# Minibinder interface with a putative transcriptional regulator from Pseudomonadota

An arginine on one of the target's helices, a turn away from an aspartate, marks the charged edge of an otherwise largely hydrophobic site. The target is a putative transcriptional regulator from Pseudomonadota, possibly a single domain of it, and the binder is an 81-residue minibinder. All structures and binding effects here came from computation rather than experiment.

Target sequence: MKRCIVGVRQLDRPPQQGGEVPSIWFPSLASLAAVLSDDNRRLLHLIHNKQPKSLTELAELSGRKVPNLSRTLKTMADYGLVSLQRNVRDVQPTALATEFLVMLD

Starting binder: SIRFKKKDVKGVTLKQFKKAVKKEFKKLGDKRLEKVGKKIVELFDKMPEDDPDWFKDAQNLFSILGLGNNFNSIILSLLNQ

In silico complex, binder last:
Amino acid sequence: MKRCIVGVRQLDRPPQQGGEVPSIWFPSLASLAAVLSDDNRRLLHLIHNKQPKSLTELAELSGRKVPNLSRTLKTMADYGLVSLQRNVRDVQPTALATEFLVMLD
Amino acid sequence: SIRFKKKDVKGVTLKQFKKAVKKEFKKLGDKRLEKVGKKIVELFDKMPEDDPDWFKDAQNLFSILGLGNNFNSIILSLLNQ
Repeated sequence: MKRCIVGVRQLDRPPQQGGEVPSIWFPSLASLAAVLSDDNRRLLHLIHNKQPKSLTELAELSGRKVPNLSRTLKTMADYGLVSLQRNVRDVQPTALATEFLVMLD
Repeated sequence: SIRFKKKDVKGVTLKQFKKAVKKEFKKLGDKRLEKVGKKIVELFDKMPEDDPDWFKDAQNLFSILGLGNNFNSIILSLLNQ
């Protein structure tokens, strides 16, 4: 699977020219570390590998509670790391990235 | 892989950690790695010294960079001072 390139946005720097650029920009180191924590990257791999059909199933597989998963997945969806398909009573997540390369500049 | 909890590193400060990061990557003798260490420190320079999450954020960053062993070496070095 192709690596997703991510970076931390630095407002006092001009945009880079040429070469590879991040697909996803985090507003701070804290946000990158929180969203792409070890636990959250394991969650992305679990979603990719098990293809759960609902947040309830994902909760069972991951040991996380549904409200925690809902908040985390919404944040990840806002960054483009997952897509969320709504069914009548459930939400089905799909991992859009599981491997990451952090560009430090 | 070994993960530390914040309670395991009581007394280690962000300032001490940043200095140790520079030392760790400088001793490797590779200019590219020394630059990586400087860039990591620059990201933490934007964080308040008393940020309660600095340790958790640092461990996660080093893990995603594939530098978990370097993180562990740095922390063990600071605990043995």

Each variant was built on the best design so far, called the baseline, and compared with it.

## Binder helix 3 and its neighbors

Introducing N60E and L61S into helix 3 lowered predicted affinity. Binder N60 had rested against target A33 and S37, and L61 against target L29. The variant could not be placed reliably, but burying a charge and shrinking a hydrophobic side chain were both plausible costs.

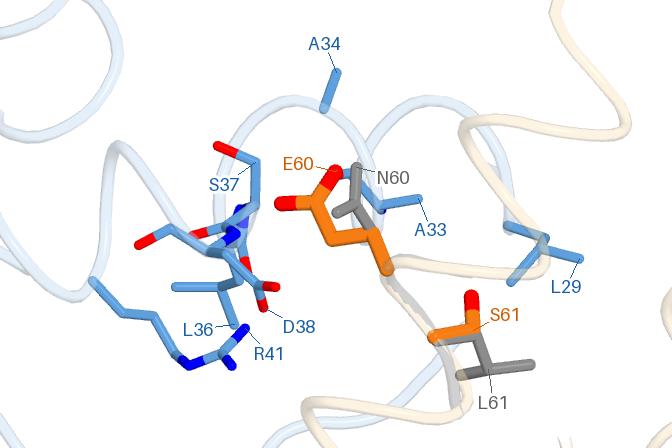
N60E and L61S laid onto the earlier pose near target L29, A33 and S37, with old side chains gray, new ones orange and target residues blue. Each close-up shows one of several predicted models, with close polar atoms joined by dashes; only those that persist from model to model count as bonds in the text.

N60R alone was also an affinity-reducing change in the model. No dependable pose emerged, though the close approach to target A33 and S37 may leave little room for a long, charged side chain.

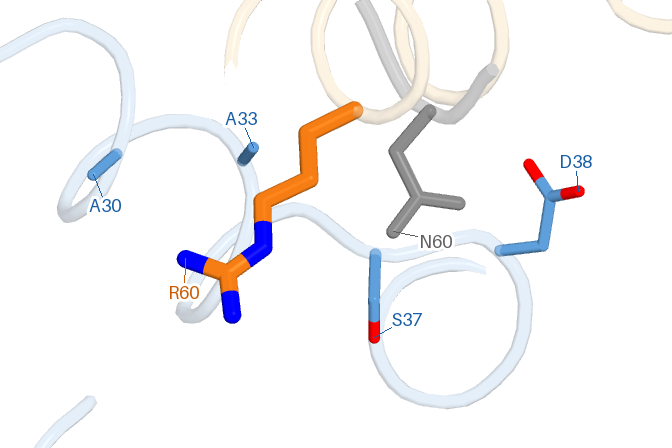
N60R near target A30, A33, S37 and D38.

Given F44M in helix 2 and L65H in helix 3, the binder was expected to bind worse. F44 had touched target L29, and L65 target V102. The new geometry was uncertain; either a flexible methionine or a polar histidine could have weakened these greasy contacts.

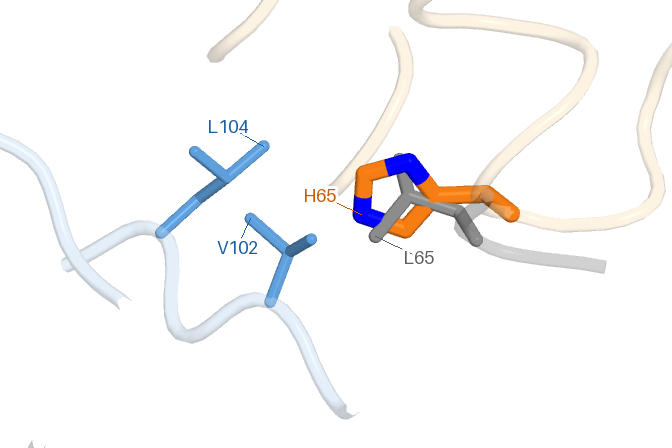
L65H near target V102 and L104.

Checked in silico, R3Y with S63D looked like a downgrade. Binder R3, in a loop, had formed a salt bridge with target D38, while S63 in helix 3 hydrogen-bonded to target D38 and R41. The pose was unresolved, but the pair removed a favorable charge and probably brought an acid up to D38.

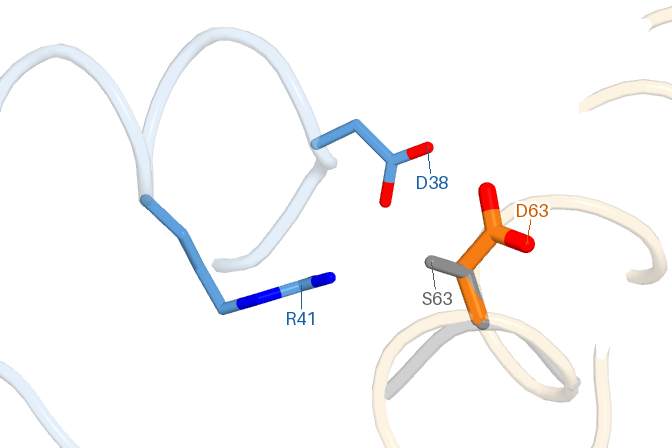
S63D laid onto the earlier pose beside target D38 and R41.

## The rim and the hydrophobic center

Against the baseline, D8E with K35Y ranked higher for predicted binding. Binder loop position 8 had no steady target contact before or after. In helix 2, Y35 lay against target D105, which K35 had not engaged, while binder K39 let go of D105. Binder L43 and K46 also settled against target L11 and Q10, respectively. The ring's new contact was the likelier contributor, though it was not tested alone. Both mutations entered the baseline.

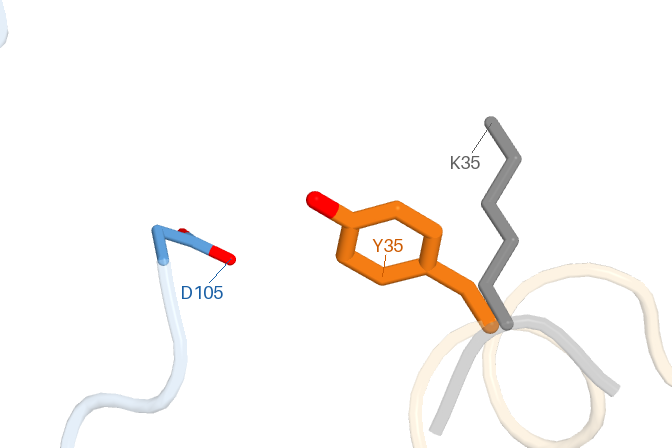
K35Y beside target D105.

Introducing K46Y and L61Q sharply lowered predicted affinity. Binder loop residue K46 had leaned on target Q10, and L61 on target L29. No trustworthy pose resulted. This was another loss involving a polar replacement for L61, although the tyrosine may have contributed.

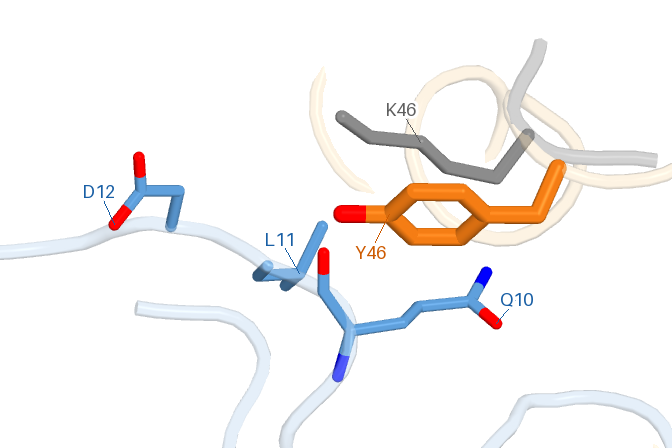
K46Y laid onto the earlier pose near target Q10, L11 and D12.

E42S with I64E was a strongly affinity-reducing change in the model. E42 in helix 2 had only grazed target L11, whereas I64 in helix 3 nestled among target L36, R41, F100 and V102. The variant's placement was unclear, but a carboxylate in that mostly nonpolar pocket was the more obvious liability.

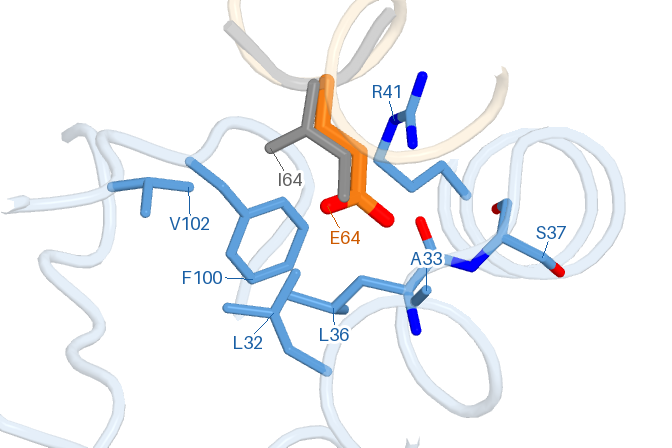
I64E laid onto the earlier pose among target L36, R41, F100 and V102.

Given M47S, the binder was expected to bind far worse. M47, in the loop after helix 2, had helped cover target L29. No reliable pose was found; serine was probably too short and polar to shield that leucine.

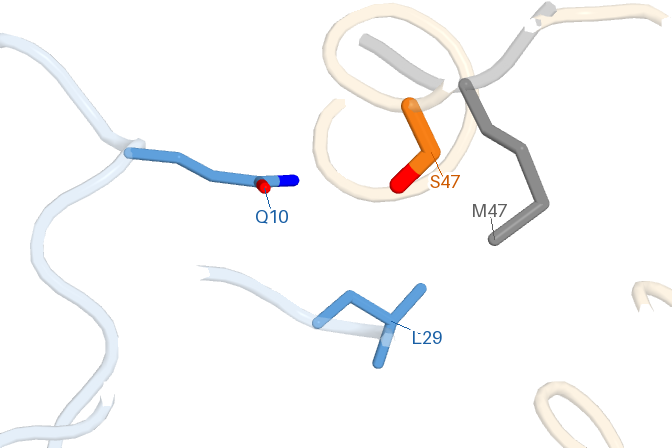
M47S laid onto the earlier pose near target Q10 and L29.

## The helical face and the charged edge

Checked in silico, D57Y looked like an upgrade. The helix 3 aspartate had touched target A33, while tyrosine covered both A30 and A33. Binder N60 also gained a hydrogen bond to the A33 backbone. Alanines leave a low, nonpolar surface that likely suits a flat ring better than a charge. D57Y was carried forward.

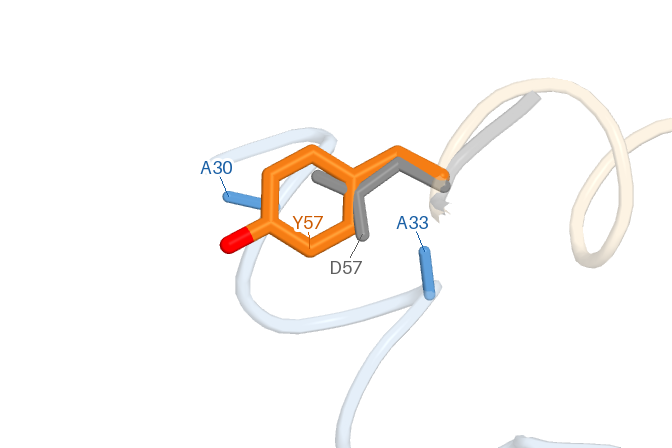
D57Y over target A30 and A33.

Against this baseline, S63D alone ranked far lower for predicted binding. Serine had hydrogen-bonded to target D38 and R41. Aspartate formed a salt bridge with R41 but sat close to the like charge of D38, and binder I64 lost contact with target L36. A neutral hydroxyl can serve both charges, and the repulsion apparently outweighed the new bridge.

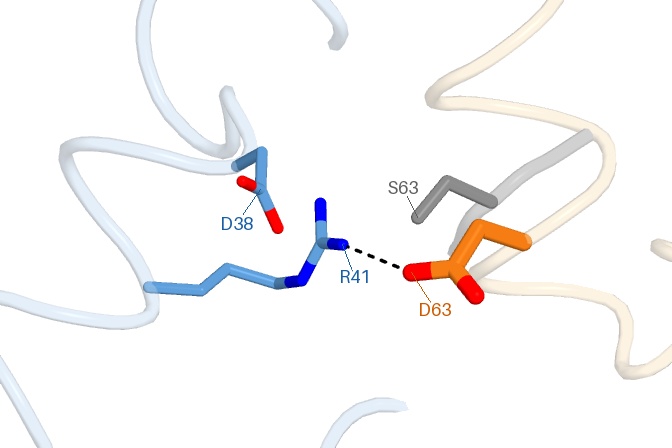
S63D beside target D38 and R41.

## The target's C-terminal end and the binder's periphery

Introducing K39W and I64M greatly lowered predicted affinity. K39 in helix 2 had contacted target L104, close to the like charge of target R13, and I64 had fitted against target L36, R41 and V102. Without a credible pose, this variant alone could not separate the two effects.

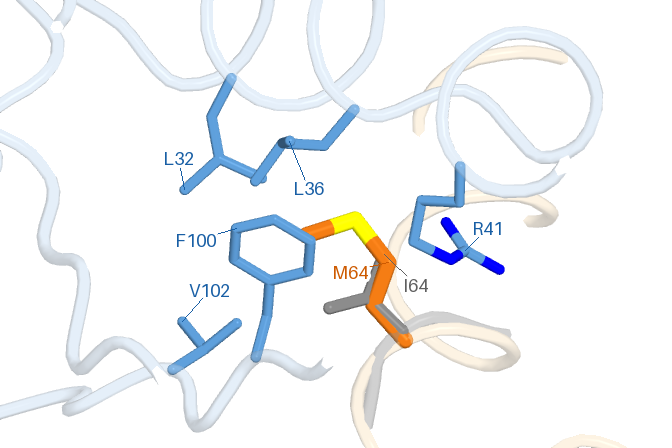
I64M laid onto the earlier pose among target L36, R41, F100 and V102.

K39D with N70L was also a strongly affinity-reducing change in the model. N70 in helix 4 had made no steady target contact, and the variant's pose was indeterminate. Aspartate might have complemented target R13, but it lacks lysine's long aliphatic stem for target L104 and could repel target D105. Either mutation may have been responsible.

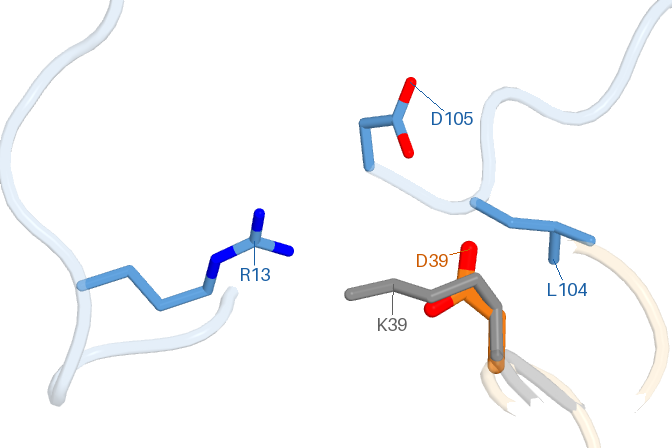
K39D laid onto the earlier pose near target R13, L104 and D105.

Given F17W in helix 1, the binder was expected to bind far worse. Neither side chain steadily touched the target, so contacts did not explain the loss. The larger ring may have disturbed the binder's own fold.

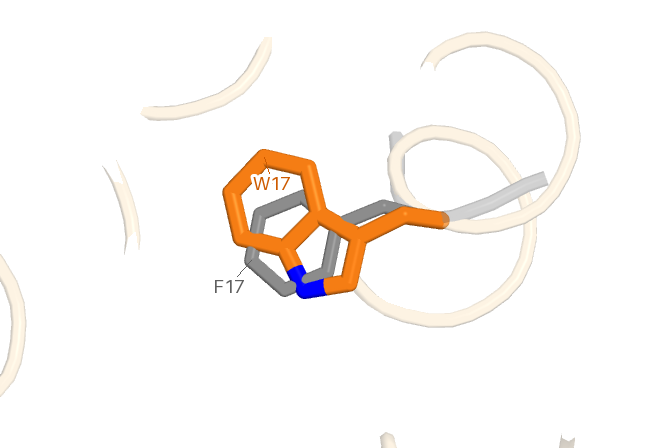
F17W, with no target residue near enough to be drawn.

Checked in silico, K39W alone looked like a wash. Tryptophan removed the like-charge pairing with target R13, reached target L11, V102 and L104, and hydrogen-bonded to the L104 backbone. Binder Y35 and V36 gained contacts too, but I64 lost target V102, perhaps offsetting the gains. The baseline kept K39. This result pointed to I64M, alone or in combination, as the cause of the earlier pair's loss.

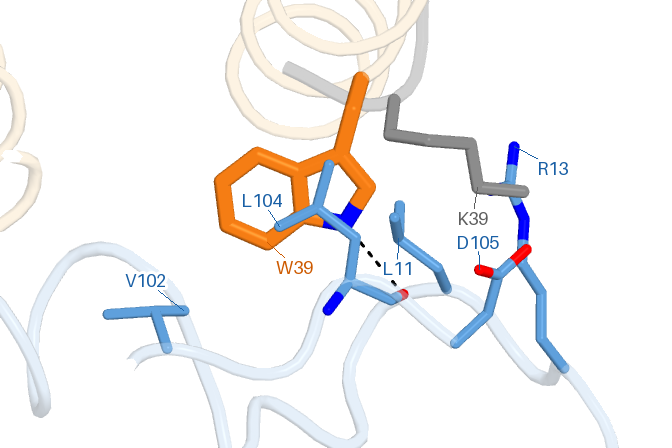
K39W among target L11, R13, V102, L104 and D105.

Against the baseline, K46N with S73K ranked higher for predicted binding. Binder K46 had by then formed a salt bridge with target D12, whereas N46 made no steady contact. Position 73 in helix 4 had no steady target contact in either form. The contacts did not account for the gain, and neither mutation was tested separately. Both were kept.

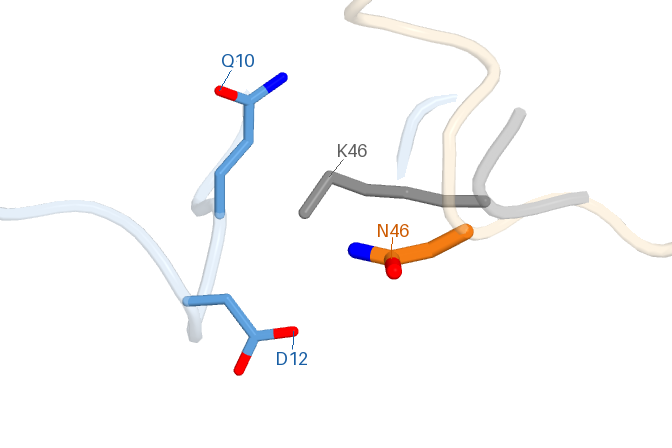
K46N near target Q10 and D12.

## Binder helix 2

Introducing E42D and F44Y sharply lowered predicted affinity. Binder E42 had made a salt bridge with target R13, and F44 had contacted target L29; neither replacement held a steady contact. The pose shifted, bringing binder R32 and Y35 to target L11, while Y35 lost a hydrogen bond to target D105 and K39 left target L104. Aspartate may have been too short, or tyrosine's hydroxyl unwelcome near the leucine.

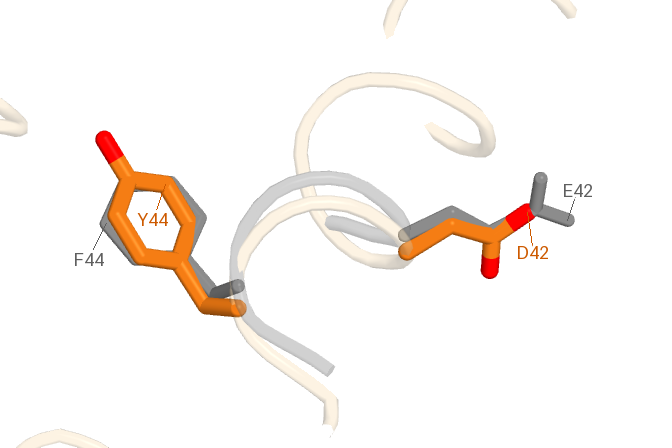
E42D and F44Y with the old binder laid onto the new pose and no target residue near enough to be drawn.

E42N with L43A was a strongly affinity-reducing change in the model. Asparagine gave up the salt bridge to target R13, and position 43 traded target V8 for L29. Binder F44 lost L29 and K39 lost L104. New contacts from binder V36, L61 and I64 apparently did not compensate for the missing charge, the smaller side chain, or both.

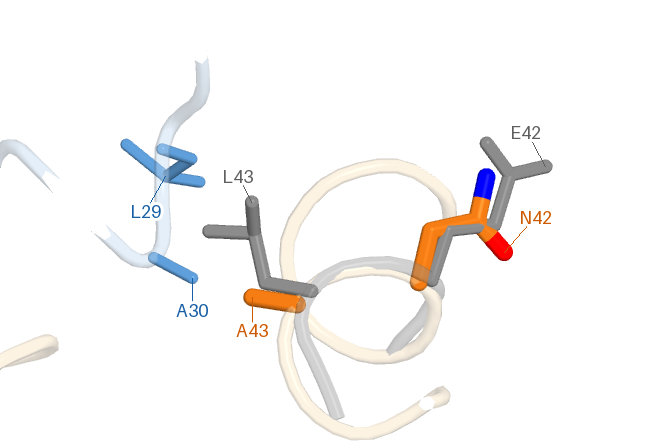
L43A and E42N with the old binder laid onto the new pose, near target L29 and A30.

Given L43F, the binder was expected to bind worse. Leucine had met target V8, whereas phenylalanine lay against target L29 and A30 in a shifted pose. Binder Y35, V36 and K39 moved onto target L11, at the cost of the Y35 hydrogen bond to D105 and the K39 contact with L104. Together with the alanine variant, this suggested that leucine's size helped keep helix 2 in register.

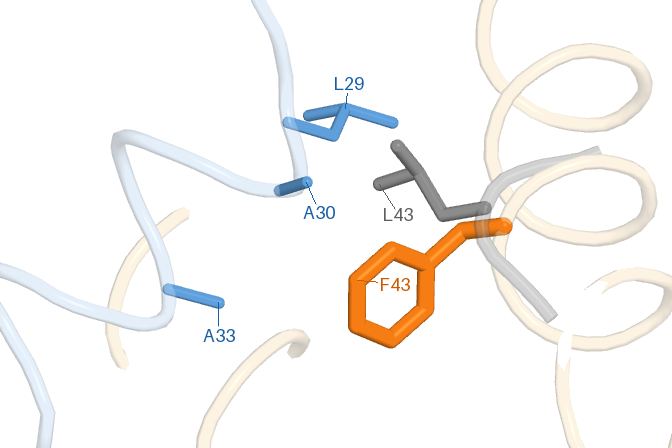
L43F with the old binder laid onto the new pose, near target L29, A30 and A33.

## The whole interface

The best design carried D8E, K35Y, K46N, D57Y and S73K. It ranked far above the start for predicted binding, and its interface was modelled with confidence.

Final binder: SIRFKKKEVKGVTLKQFKKAVKKEFKKLGDKRLEYVGKKIVELFDNMPEDDPDWFKYAQNLFSILGLGNNFNKIILSLLNQ

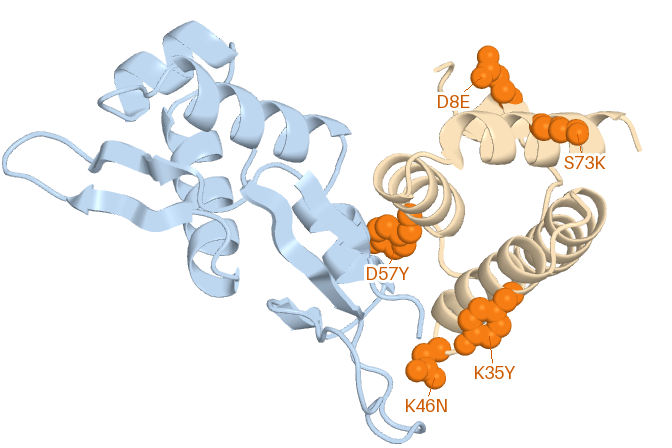
The final complex, with the target pale blue, the binder pale orange and side chains that differ from the start shown as orange spheres.

The predictions favored a hydrophobic center, with binder F44, M47 and L61 around target L29, L43 on target V8, I64 against target L36, R41 and V102, and L65 on V102. Beside it, they favored tyrosine at binder position 57 over target A30 and A33, and a compact, neutral N60 at the A33 backbone. Tyrosine at 35, against target D105, was favored as part of a pair.

At the charged edges, the preferred design set a small hydroxyl, S63, between target D38 and R41, paired binder R3 with D38, and offered binder E42 and D45 to target R13. Position 39 tolerated either lysine or tryptophan against target L104.

Single mutations argued against an acid at 63, arginine at 60, serine at 47, and larger rings at 43 or 17. Paired mutations suggested, less firmly, avoiding polar residues at 61 and 65, replacements for F44 or I64, and loss of the glutamate at 42.